How does a small protein grip a surface where oily side chains sit among negatively charged ones? Nonpolar groups favor burial, while carboxylates are costly to pull out of water without a polar partner. That is the problem posed by this largely helical site on an acyl carrier protein from Hyphomicrobiales.

The target sequence: MNDVPTVTLDAVREWMIGYVSSTLEIPREVAAPDATFDTYGLDSAEGVIMAGVIEEEFGIEIDPAVFFEDPTINGVAAVVVRLRREQTGG

The starting binder, a 73-residue miniprotein with three helices: SSLREELEEAVENFVEFRAGGGSPSDLREARRELKRVFRELAEELDDEEDIERVIRYLYYFIRRERRRARRRR

Predicted starting complex, target first:
């Protein structure tokens, strides 16, 4: 039996900041959670790749259209938390 | 081979290296190659609807390849 740990908005934001920082090789401070992805150079291809990584990391399935509605770390993190609750019970 | 086939190969390599089949340098190179092929495909499709369709295709293909890679391990 696989227990699924609770995922918080802060935890997802911190994970995403780390992912973006390491992937783009930029300081964490540059990956501002309220800035749009293009502000610090995350293009659409990298965004799609990140969405797939998020699915693996958090055990969820994301409709890509939702990913583009609010293309910020804050926006995606809110979606991840919501989908985690809906798809895994927590 | 077609750009679509090139994209699929780039995704397979990226998924394999992310799962631990290569070095961090291998993973960075695989990501760079994936971006290159995606950009070339998007340039051939001057229509925003076609670009969105390619984005969706890439997204679902990455998911499928991760599932296949897990079964093979």
């Amino acid at each position: 039996m696989n227990d699924v740990p609770t995922v918080t908005l802060d935890a997802v934001r911190e994970w995403m900041i780390g992912y973006v920082s390491s992937t783009l090789e930029i300081p964490r401070e540059v990956a501002a959670p309220d800035a749009t992805f293009d502000t610090y150079g995350l293009d659409s291809a990298e965004g799609v790749i990140m969405a797939g990584v998020i699915e693996e990391e958090f055990g969820i399935e994301i409709d890509p259209a939702v990913f583009f509605e609010d293309p910020t770390i804050n926006g995606v993190a809110a979606v991840v938390v919501r989908l985690r609750r809906e798809q895994t019970g927590g | 081979s077609s750009l679509r086939e090139e994209l699929e190969e780039a995704v397979e390599n990226f998924v394999e290296f992310r799962a631990g089949g290569g070095s961090p340098s291998d993973l960075r190179e695989a990501r760079r190659e994936l971006k290159r092929v995606f950009r070339e495909l998007a340039e051939e499709l001057d229509d925003e609807e076609d670009i969105e369709r390619v984005i969706r295709y890439l997204y679902y293909f990455i998911r499928r390849e991760r599932r296949r890679a897990r079964r093979r391990r």

Every structure and outcome here is computed, with nothing measured in a lab. Each trial makes one or more swaps in the parent, the best design so far, and is compared with it. At the outset, the binder's placement on the target is uncertain.

What does R to M at position 18 do? This arginine in the binder's first helix has no contacts that can be assigned yet. The ranking is essentially unchanged. Methionine removes a positive charge, but the pose stays unresolved and the parent is retained.

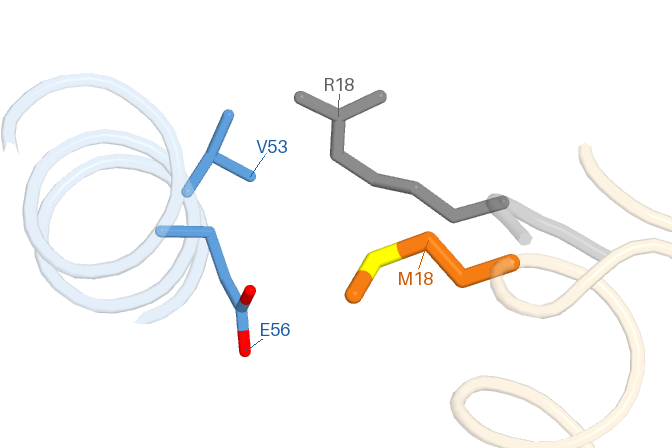
R to M at binder position 18 near target V53 and E56, with the old side chain gray, the new one orange and target residues blue. Dashes in these pictures mark polar contacts in a single prediction; the text counts only contacts that most of the models share.

How about Y to H at position 60, in the third helix? The tyrosine also lacks known partners. Again the result is about level. The smaller ring brings no reliable placement, and the swap is set aside.

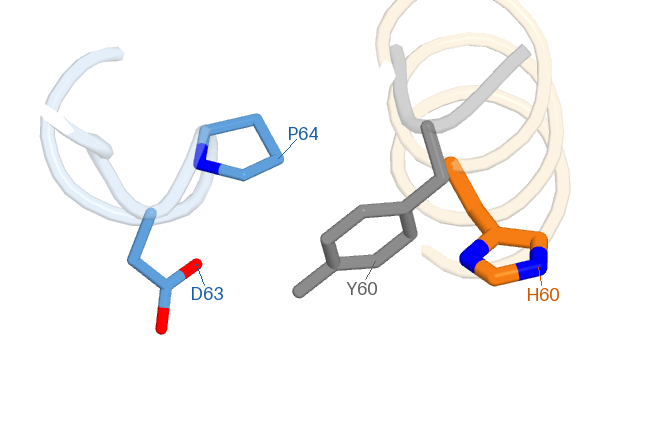
Y to H at binder position 60, near target D63 and P64.

What happens when a charge is reversed, with R to E at position 63? This third-helix arginine has no assignable contacts either. The design ranks worse. Repulsion from the acidic target is plausible, though no dependable structure shows it.

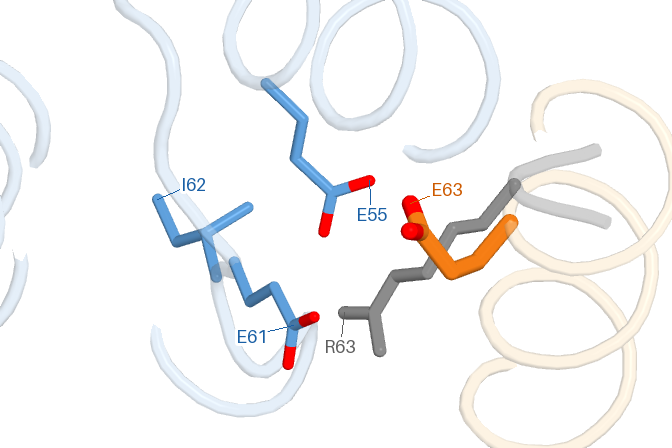
R to E at binder position 63, near target E55, E61 and I62.

How does R to V at position 18 compare with the still unplaced arginine? It is a predicted loss, and the pose remains uncertain. Methionine was tolerated here, so lost charge alone is an unlikely explanation. Valine's short, branched side chain may suit the helix less well.

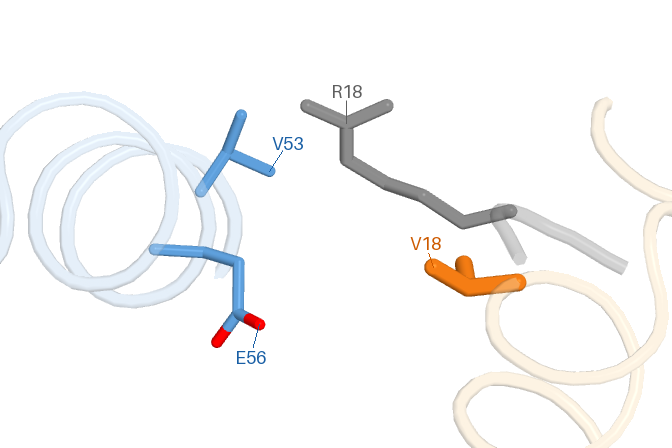
R to V at binder position 18, near target V53 and E56.

What comes of V to L at position 54 with I to L at position 55? Neither third-helix residue has a defined partner beforehand. The modelled interface improves, and this becomes the parent. A credible pose appears, with binder L55 against target S44, V48 and F68, while L54 makes no lasting contact. Leucine's shape and helix preference could both help, but the swaps cannot be credited separately.

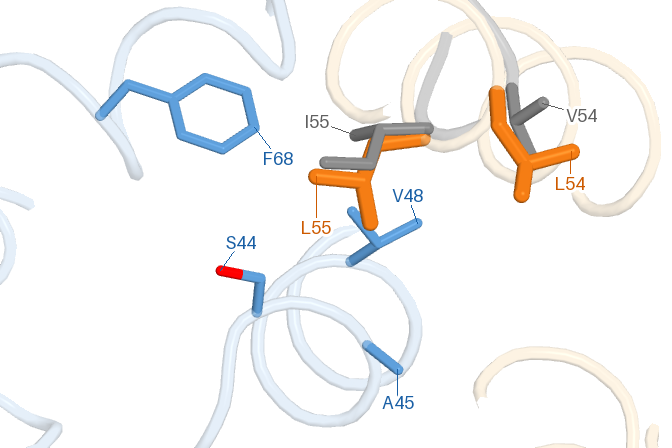
V to L at binder position 54 and I to L at 55, with target S44, A45, V48 and F68.

What about F to L at position 38, where the second helix rests a ring on target A45? Predicted affinity falls, and the pose becomes uncertain again. Alanine offers only a methyl group, so covering that spot may take the larger side chain.

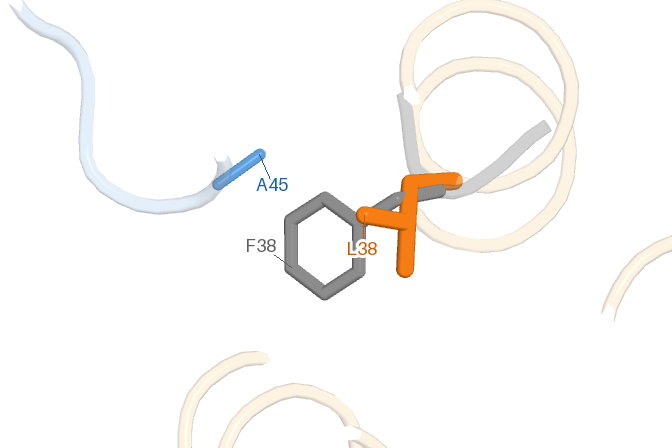
F to L at binder position 38, beside target A45.

How does the binder take D to E at position 26, R to F at 31, R to A at 56 and Y to Q at 59 together? In the second helix, D26 has no regular partner and R31 leans on target T23. In the third, R56 grazes target P64, while Y59 lies against target V48, A51, E55 and P64, hydrogen bonding to E55 and the I62 backbone.

The combination ranks worse. Binder F31 spreads over target T23, L24, E46 and I49, but Q59 keeps only P64, and neither E26 nor A56 holds a contact. Binder R32 gains a salt bridge to target E25, while binder R63 and R67 lose contacts with target E61. No single swap can be blamed.

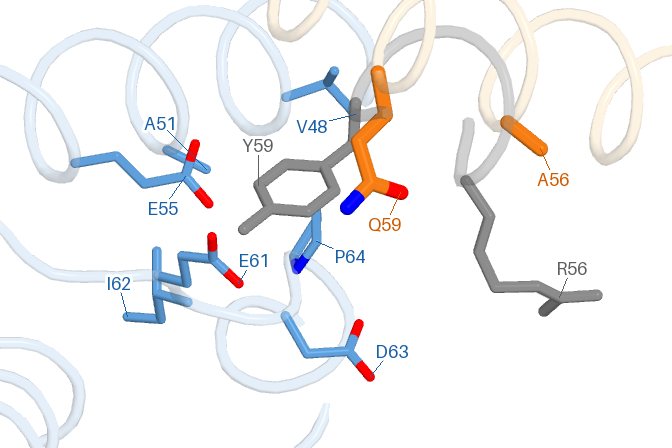
Y to Q at binder position 59 and R to A at 56, with target residues including V48, E55, E61 and P64.

What follows from L to A at position 58 and R to I at 63? Binder L58 sits against target V48, and R63 forms salt bridges with target E55 and E61 and a hydrogen bond to the I62 backbone. The predicted loss is large, and no reliable pose survives. Shrinking a nonpolar contact or removing a charge partner could each be responsible.

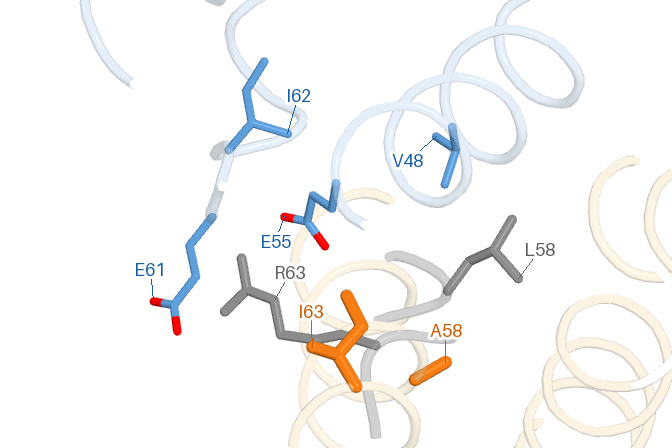
L to A at binder position 58 and R to I at 63, with target V48, E55, E61 and I62.

And R to H at position 31, where arginine touches target T23? Predicted affinity rises, giving a new parent. Histidine contacts target T23, E46 and I49 and hydrogen bonds to E46, while binder K35 and L55 pick up target A45. A compact polar ring probably suits this spot because it can both pack and satisfy a carboxylate.

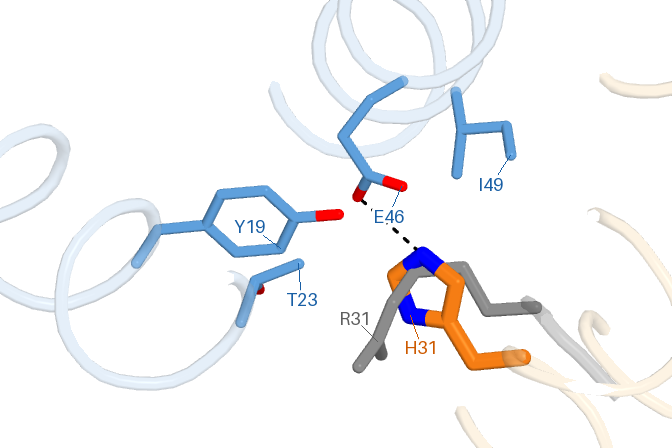
R to H at binder position 31, with target Y19, T23, E46 and I49.

What is the joint effect of F to V at position 14, H to G at 31, L to W at 58 and R to H at 66? From the first helix, F14 covers target I49 and V53. H31 has the contacts just described, and L58 meets target V48. From the third helix, R66 pairs with target E55 and E56 and hydrogen bonds to the G52 backbone.

The design ranks far worse and cannot be placed with confidence. Lost packing, crowding by tryptophan and weaker charge pairing are all possible causes, and this trial cannot separate them.

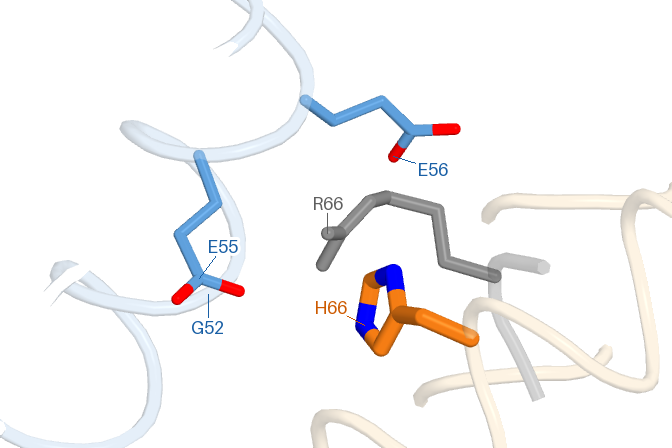
R to H at binder position 66, with target G52, E55 and E56.

Does shape matter in L to I at position 34, a second-helix residue lying against target I49? The swap is a predicted gain and is kept. Isoleucine touches the same residue, so the contacts offer no explanation, though its branching may fit more snugly.

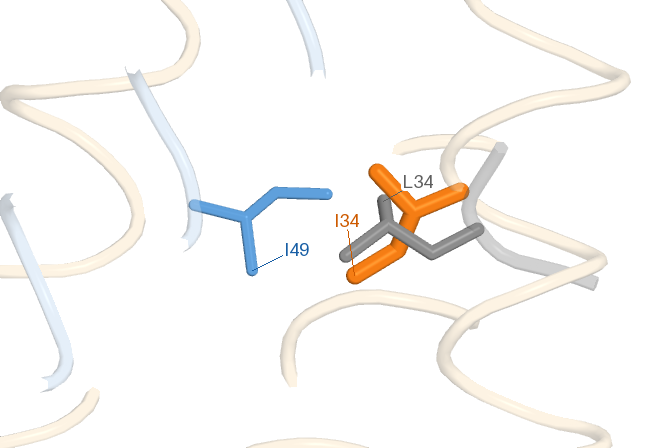
L to I at binder position 34, beside target I49.

What does Y to Q at position 59 do alone? The tyrosine contacts target V48, A51 and P64 and hydrogen bonds to E55 and the I62 backbone. The design ranks better and takes over as parent. Glutamine retains only P64, and binder R67 loses its salt bridge to target E61, while binder H31 gains packing on target T23 and R32 pairs with target E25. Perhaps the smaller residue lets the second helix settle closer. A swap from a losing combination can thus help alone, here in a different parent.

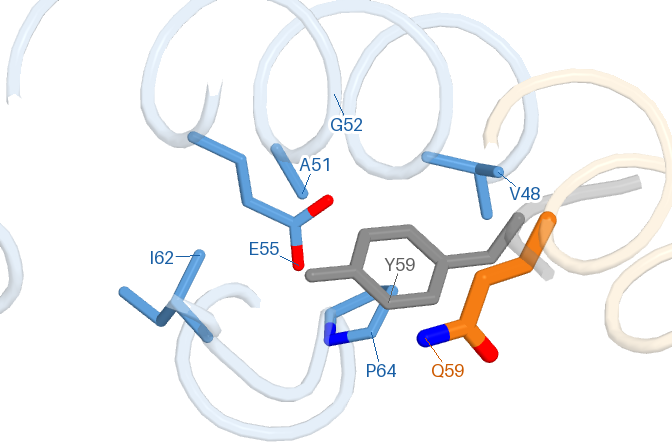
Y to Q at binder position 59, with target residues including V48, A51, E55 and P64.

What of L to I at position 27 and E to D at 52? These residues, in the second and third helices, have no persistent target contacts. Predicted affinity rises, and both swaps are carried forward. Neither new residue engages the target, so the contacts leave this result unexplained.

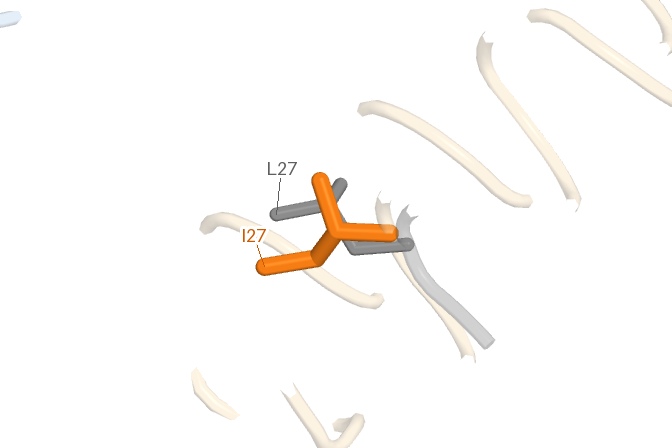
L to I at binder position 27, with no target residue close enough to draw.

How do F to W at position 14 and R to M at 63 fare? Binder F14 lies on target I49 and V53, and R63 pairs with target E55. The modelled interface deteriorates sharply. Tryptophan keeps both partners, but methionine holds none. Binder H31 slips off target T23, and binder R18 replaces R70 in a salt bridge with target E56. The lost charge at 63 is a suspect, consistent with earlier swaps there, although the bulkier ring may contribute.

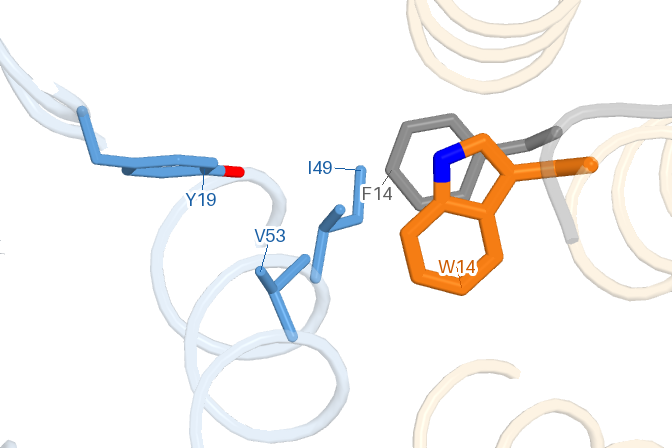
F to W at binder position 14, with target Y19, I49 and V53.

What results from A to I at position 19, D to E at 26, Y to H at 60 and R to H at 70? Only R70, near the third helix's end, has a regular partner, forming a salt bridge with target E56. The set ranks better and becomes the parent. Binder H70 packs against target E56 and hydrogen bonds to it, and I19 reaches E56 from the first helix. E26 and H60 make no stable contact. Enclosing that glutamate while giving it a polar partner may help, but no swap is isolated.

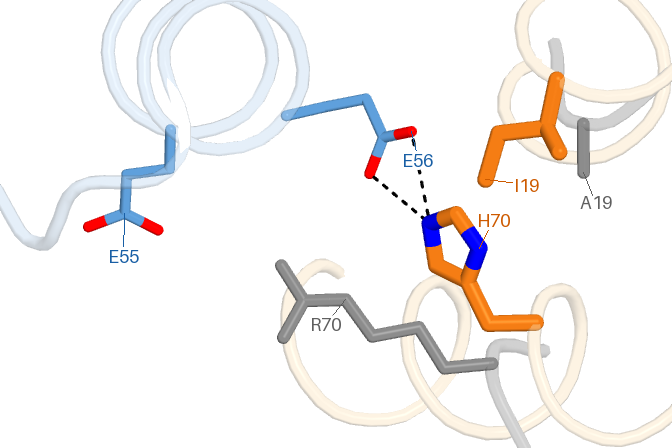
A to I at binder position 19 and R to H at 70, with target E55 and E56.

Where do P to L at position 24 and I to A at 62 lead? Binder P24, in the second helix, brushes target S22, and I62, in the third, presses on target I49. Predicted affinity falls steeply. L24 only skims target S22 and T23, and A62 scarcely reaches I49. Contacts shift elsewhere too, with binder I19 leaving target E56 and R28 losing its salt bridge to target E25. A gap beside I49 is a plausible cause, though replacing proline could also reposition the second helix.

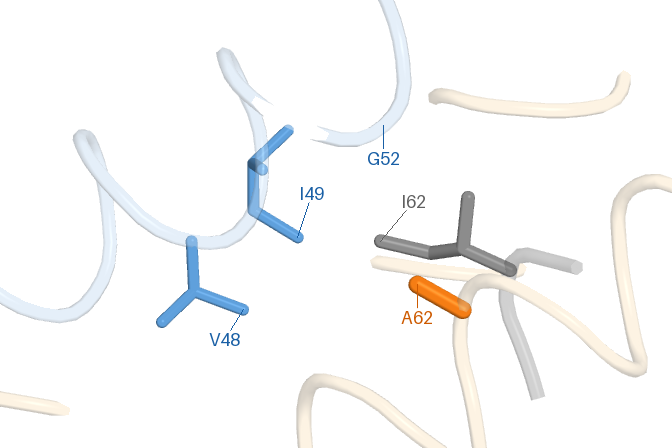
I to A at binder position 62, with target V48, I49 and G52.

The best design overall is the parent that gained I19, E26, H60 and H70. It ranks far better than the start and has a confidently predicted interface.

Its sequence: SSLREELEEAVENFVEFRIGGGSPSEIREAHREIKRVFRELAEELDDEEDIDRLLRYLQHFIRRERRRAHRRR

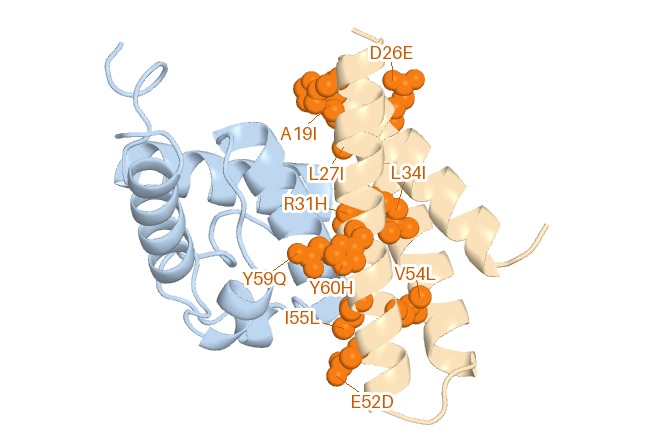
The final complex, with the target pale blue, the binder pale orange and side chains that differ from the start as orange spheres.

The predictions favor a nonpolar center bordered by partners for the target's acids. Binder F14, I34 and I62 surround target I49, leucines at binder positions 55 and 58 cover target V48, and binder F38 caps target A45. At the polar edge, they favor histidine at binder position 31, bonded to target E46, and a smaller glutamine over tyrosine at 59, beside target P64. Binder R28 and R32 pair with target E25, K35 with D43 and E46, R63 with E55, and R66 with E55 and E56, while I19 and H70 flank E56.

The predictions disfavor leucine at binder position 38, valine at 18 and glutamate at 63. Removing arginine at 63 by other swaps, shrinking positions 14, 58 or 62, or putting tryptophan at 14 or 58 also looks risky, though that evidence comes only from combinations. What the models favor is well-fitted nonpolar side chains in the middle, with positive charges and hydrogen bond donors around them.